Substitutions in a minibinder against a bacterial flavin reductase domain FMN-binding protein

Target, flavin reductase domain FMN-binding protein: MSAIDKLYGPVTIVTVNVEGKMNGITVAWATRVSWHPKIVAVSIGKTRYSRELLDKADKFAVCIMGKGGREVAEYFGTVSGRNVNKFEKISYELSKSGLPIPSGTIAYLECKKTNQVEAGDHIVYFGLVEEEKVLKNEPPLVFGEGQIL

Starting 68-residue minibinder: SEEDDEYSEAVEERLLAEIRELNRQKAAAGVGPEYMFDENDYDGDLSLRVSVSYQKRLLERAEERNRQ

Predicted structure:
């Protein structure tokens, strides 16, 4: 076990809607990085289909997953959205900005993408939080040491 | 062994080989294409262990349905 594996994170699904193409990717490397203005950062592997969509997107949602969303998070983190509309199998609602919020989400942030930087084999996307909503008052699922706890 | 090497290409190769076999078994059990893993085009940034665990559960459910 490495010391870096002790950096646990919330299980999130980062979602986009680019010209009607909806997708989401399960991410544990998401964090707040500023209080004023409120900014979050999400780290996405360079080879993922969602990275291609995020490069084009103006907005994204960070959907924090609760206990009831474990299998949803596993699905979004296993299957590519390139040739499959994941939201045909997973219930969702649309946010104020038209971003898909999958079933099992306990809170979400609607973000304006402001910039991105390369970090090794990942791209870090920064999002100015424009809207936020708590759907269910419970702790999130946590990822750490190679597993969803 | 002292192969506690989390970077190990060997560990990743073993997990990918397991996933390929799970894909074959899932297909034979009638799991639809919308649940198939494509190692060259997937959308996850968690450990492959999480995906393997999920796929084993999909297979188990499909096999259980087939016995009924």
């Amino acid at each position: 076990m490495s010391a870096i594996d002790k950096l646990y994170g919330p299980v999130t699904i980062v979602t986009v809607n680019v010209e009607g193409k909806m997708n989401g990717i399960t991410v544990a490397w998401a964090t707040r990085v500023s209080w004023h203005p409120k900014i979050v950062a999400v780290s996405i592997g360079k080879t993922r289909y969602s990275r291609e969509l995020l490069d084009k997107a103006d907005k994204f949602a960070v959907c924090i997953m609760g206990k009831g969303g474990r299998e949803v998070a596993e699905y979004f983190g296993t299957v590519s959205g390139r040739n499959v509309n994941k939201f045909e199998k997973i219930s969702y609602e649309l946010s104020k900005s038209g971003l898909p919020i999958p079933s099992g989400t306990i809170a979400y942030l609607e973000c304006k993408k402001t910039n991105q930087v390369e970090a090794g084999d990942h791209i870090v996307y920064f999002g100015l939080v424009e809207e936020e909503k708590v759907l269910k008052n419970e702790p999130p699922l946590v990822f750490g040491e190679g597993q969803i706890l | 062994s002292e192969e506690d090497d989390e970077y190990s290409e060997a560990v990743e190769e073993r997990l990918l080989a397991e996933i390929r076999e799970l894909n074959r078994q899932k297909a034979a059990a009638g799991v639809g294409p919308e649940y198939m893993f494509d190692e060259n085009d997937y959308d996850g940034d968690l450990s492959l262990r999480v995906s393997v665990s999920y796929q084993k559960r999909l297979l188990e459910r499909a096999e259980e349905r087939n016995r009924q």

All structures are predicted, and every binding outcome is computed from their interfaces rather than measured.

Step 1 applies D4T+D41R+V50I+Y54R to the starting binder, the first parent. D4 grazes target M1, D41 bonds to target S80 and R82, V50 meets target I148, and Y54 lies against target E71, E74, Y75 and T78. Predicted binding is greatly reduced, and no reliable pose emerges. Placing arginine beside target R82 and removing the tyrosine ring are both plausible causes.

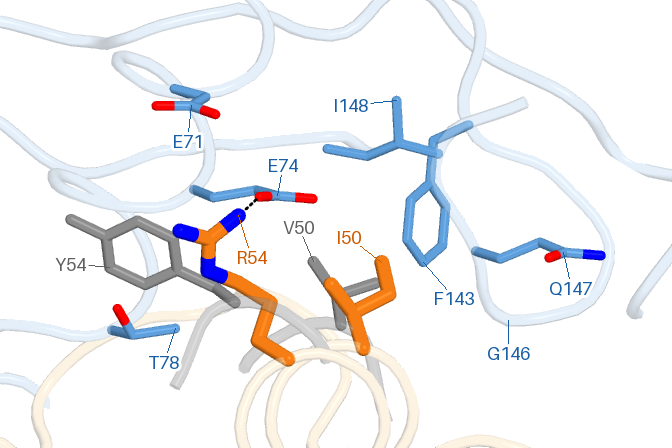
V50I+Y54R near target E74, T78 and I148, with old side chains gray, new ones orange and target residues blue. Dashes in these pictures mark polar contacts in a single prediction; some don't hold up in repeat predictions, and the text doesn't count them.

Step 2, E34D+Q55N, shortens two side chains. Loop residue E34 contacts target Y75, V84 and K89, and helical Q55 rests on target T78. Predicted binding is essentially unchanged. D34 keeps the salt bridge to target K89 but loses a backbone hydrogen bond to Y75, while N55 only brushes target T78, suggesting that the weakened contacts matter little.

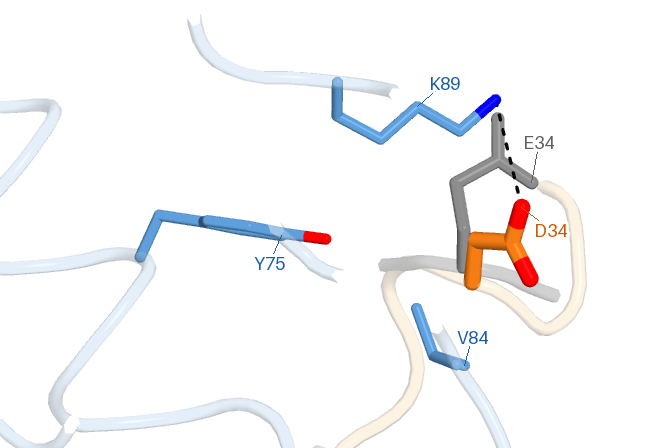
E34D beside target Y75, V84 and K89.

Step 3 makes D4E+E6D near the binder's N terminus, where D4 skims target M1 and E6 has no stable partner. The pair is predicted to be tolerated, without benefit. Both sites stay acidic and peripheral, with D6 just reaching target E145 and G146.

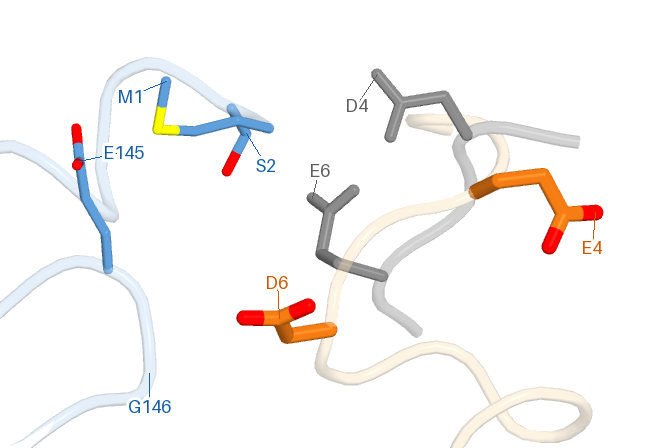
D4E+E6D near target M1, S2, E145 and G146.

Step 4 is D4L+D41S+D43S+R61H. Besides peripheral D4, it replaces the salt-bridge partners of target R82, K86 and E71, respectively; D43 also hydrogen-bonds to target N23 and S50. The variant ranks far worse and cannot be placed confidently. Removing these charge pairs together probably unseats the binder.

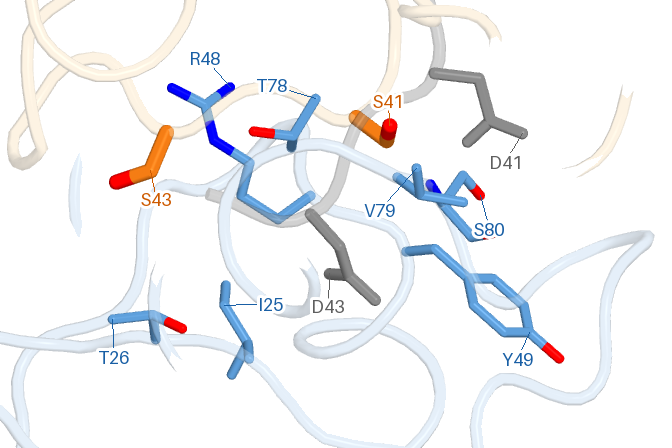
D41S+D43S overlaid on the parent's pose, near target I25, R48 and S80.

Step 5 introduces D45N+R57W. D45 pairs with target R48 and hydrogen-bonds to target H122 and the G45 backbone, while R57 pairs with target E74. The change is predicted to be severely damaging, leaving no dependable pose. Either lost salt bridge could be responsible, since even the similarly shaped asparagine lacks aspartate's charge.

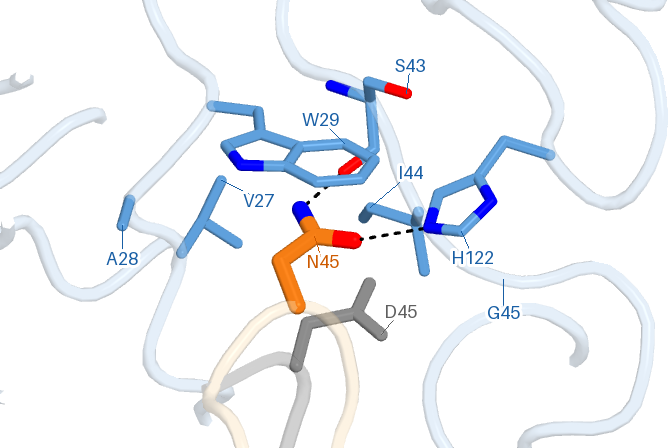
D45N among target A28, G45 and H122.

Step 6 tests L46F+S51T. L46 nestles among target T26, A28, F143 and I148, and S51 hydrogen-bonds to target T78. Predicted binding is improved, and this becomes the parent. F46 contacts target T26, G77 and F143, T51 only skims target G77 and T78, and binder Y7 now meets target W29. The larger ring may suit this mostly nonpolar patch, although neither substitution is isolated.

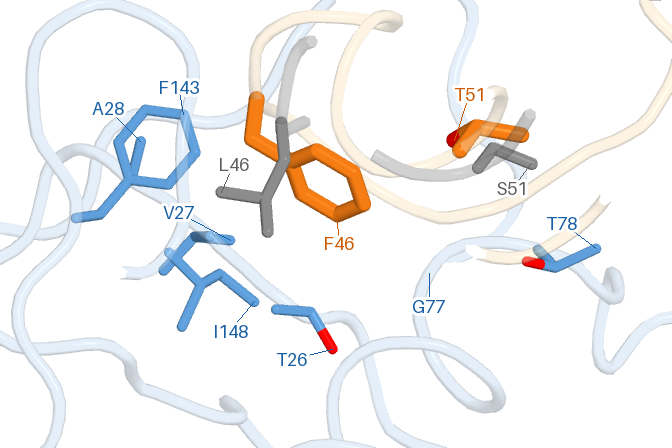
L46F+S51T with target T26, G77, T78 and F143.

Step 7 combines Y42P+F46L. Y42 leans on target R48 and hydrogen-bonds to it and to the Y49 backbone; F46 lies against target T26, G77 and F143. The variant is far inferior by the score, with no trustworthy pose. Losing both aromatic rings while constraining the backbone may unsettle the loop.

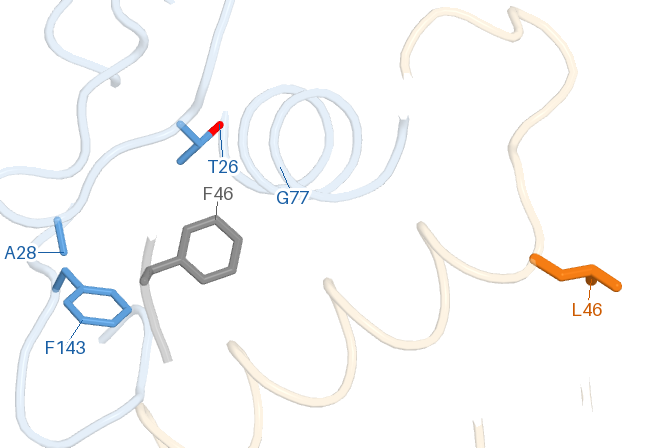
F46L overlaid on the parent's pose, beside target T26, A28, G77 and F143.

Step 8, F46L+R61E, removes the ring next to target F143 and reverses the charge paired with target E71. It underperforms in silico. L46 recovers its original contacts, but E61 now faces an acid, making repulsion a likely contributor.

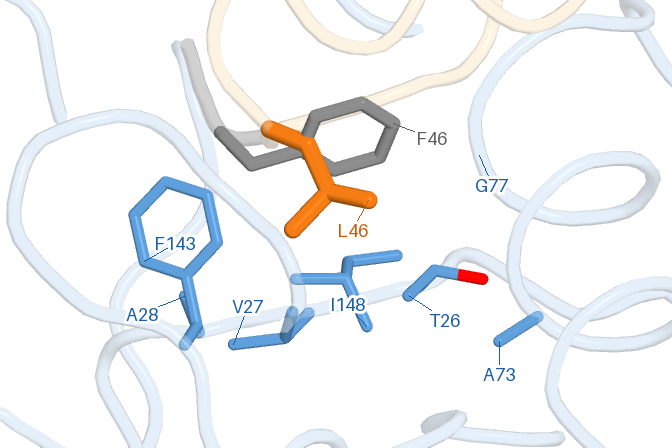
F46L among target T26, A28, F143 and I148.

Step 9 joins Y42P+R61E, replacing partners of target R48 and E71. Predicted binding is sharply reduced, and the binder's placement is uncertain. The lost tyrosine contacts and charge repulsion may compound each other.

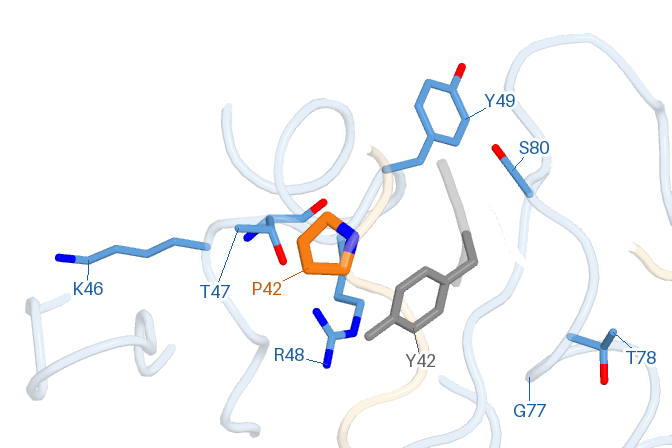
Y42P overlaid on the parent's pose, near target T47, R48 and Y49.

Step 10 makes E12K+Y42P. E12, in the first helix, has no lasting target contact, whereas Y42 engages target R48 and Y49. The design ranks worse. K12 stays off the interface and P42 only grazes target T47, R48 and Y49, pointing to the looser loop contact as the cause.

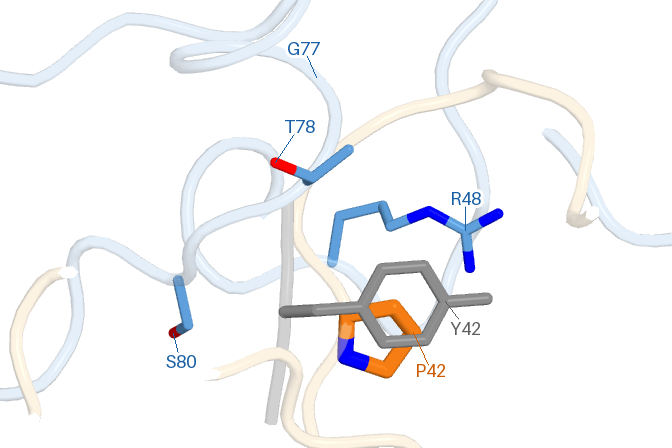
Y42P near target R48, G77, T78 and S80.

Step 11, E9P+Y42P, alters another first-helix residue without a target partner, together with the tyrosine on target R48. Predicted binding is reduced. P9 makes no stable contact, and P42 rests against target R48 without tyrosine's hydrogen bonds, which may explain the decline.

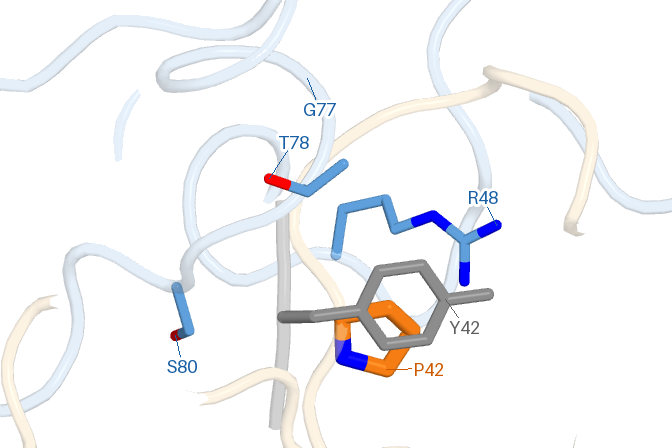
Y42P with target R48, T78 and S80.

Step 12 introduces E6L+F37M. In this parent E6 contacts target D5, E145 and G146, and F37 sits on target T78. The pair is predicted to be damaging. L6 disengages and M37 scarcely reaches target T78, so lost packing at either site could account for it.

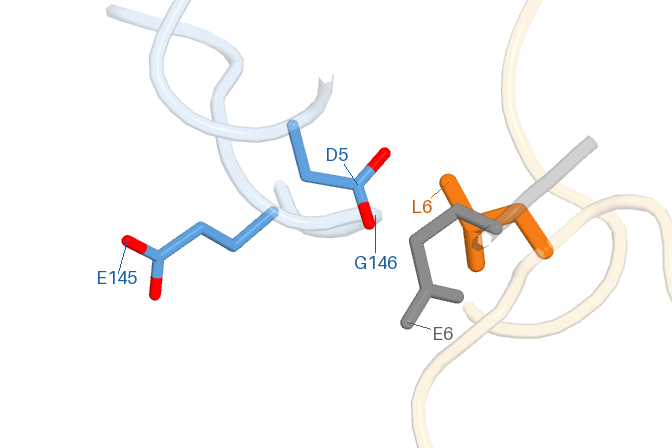
E6L beside target D5, E145 and G146.

Step 13 tests G44E+R57E. The G44 backbone hydrogen-bonds to target R48, and R57 forms a salt bridge with target E74. The result is inferior by the score. E44 keeps its bond and adds another to target G77, but E57 sits near target E74. Repulsion there is plausible, though losing glycine's flexibility may also matter.

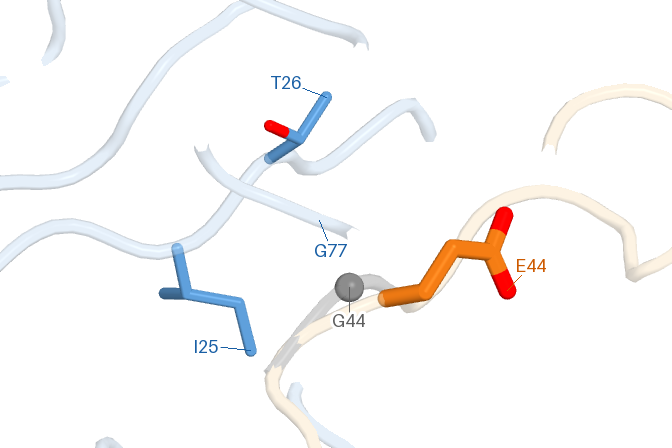
G44E near target I25, T26 and G77.

Step 14 is E34Q+D43E. E34 pairs with target K89, while D43 pairs with target K86 and hydrogen-bonds to target N23, Y49, S50 and G81. The variant ranks below the parent. Both salt bridges disappear, although E43 still bonds to target N23 and S50. The longer acid may fit this polar site less well, and neutral Q34 may share the blame.

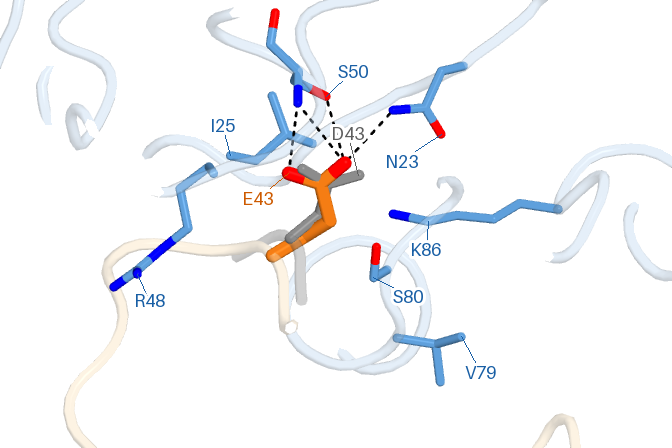
D43E among target N23, S50, S80 and K86.

Step 15 combines K26M+Y42P+F46L+T51I. K26 lies off the interface, Y42 engages target R48 and Y49, F46 meets target T26, G77 and F143, and T51 brushes target G77 and T78. The variant greatly outperforms the parent in silico and replaces it. I51 settles onto target T78, L46 regains target A28 and I148, and P42 meets target T47 while keeping the backbone bond to Y49. Binder S47 gains contacts with target F143 and G146.

Only K26M and T51I separate this design from the much poorer one in step 7. Because M26 has no stable target contact, isoleucine's nonpolar packing is the likelier reason that Y42P+F46L is now accommodated.

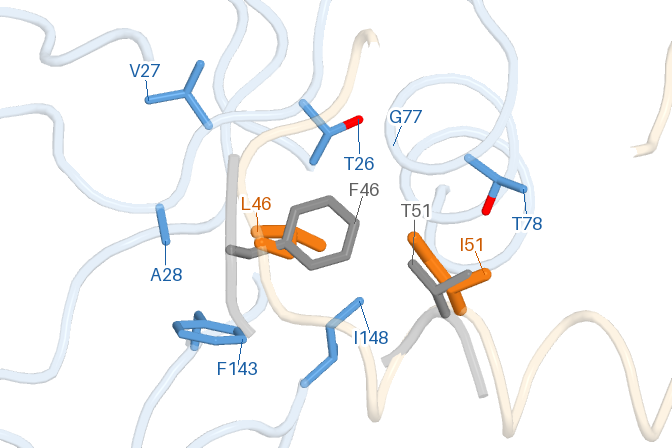
F46L+T51I with target A28, T78, F143 and I148.

Step 16 applies Y7S+E9P. Y7 now only skims target D5 and W29, and E9 has no target partner. The design ranks better and is kept. Neither new residue makes a lasting target contact, and binder E34 and Y35 lose packing against target V84 and Y75, so the contacts do not explain the gain.

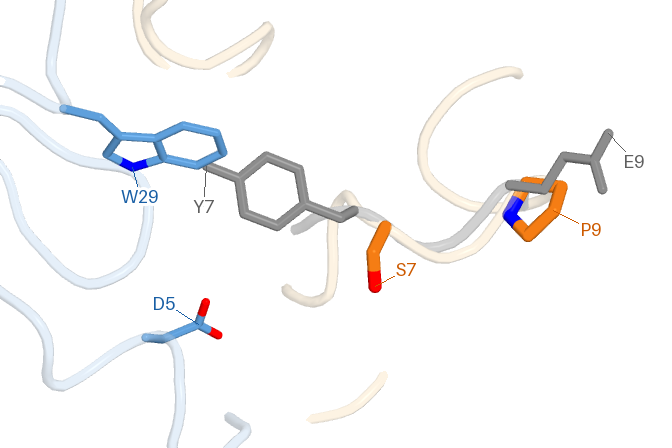
Y7S+E9P with target D5 and W29.

The best design carries Y7S+E9P+K26M+Y42P+S51I relative to the start, and its predicted binding is greatly improved: SEEDDESSPAVEERLLAEIRELNRQMAAAGVGPEYMFDENDPDGDLSLRVIVSYQKRLLERAEERNRQ

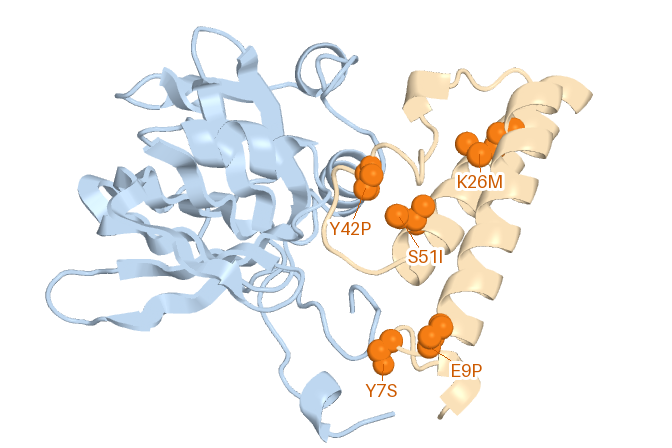
The final complex, with the target pale blue, the binder pale orange and side chains that differ from the start as orange spheres.

For this target, the predictions favor an acidic binder loop, with D41, D43 and D45 facing target R82, K86 and R48, respectively, and glycine retained at 44. Beside it they favor nonpolar packing: L46 among target T26, A28, F143 and I148, V50 on target I148, I51 on target T78, and the Y54 ring across target E74, Y75 and T78. Binder R57 and R61 complement target E74 and E71.

The predictions disfavor variants that neutralize, reverse or lengthen the loop aspartates, or put acids at binder positions 57 and 61, although each such change is tested only alongside others. Positions 42 and 46 appear to depend on context: aromatic rings are favored alongside T51, whereas proline and leucine together rank well only in designs that also carry I51 and M26.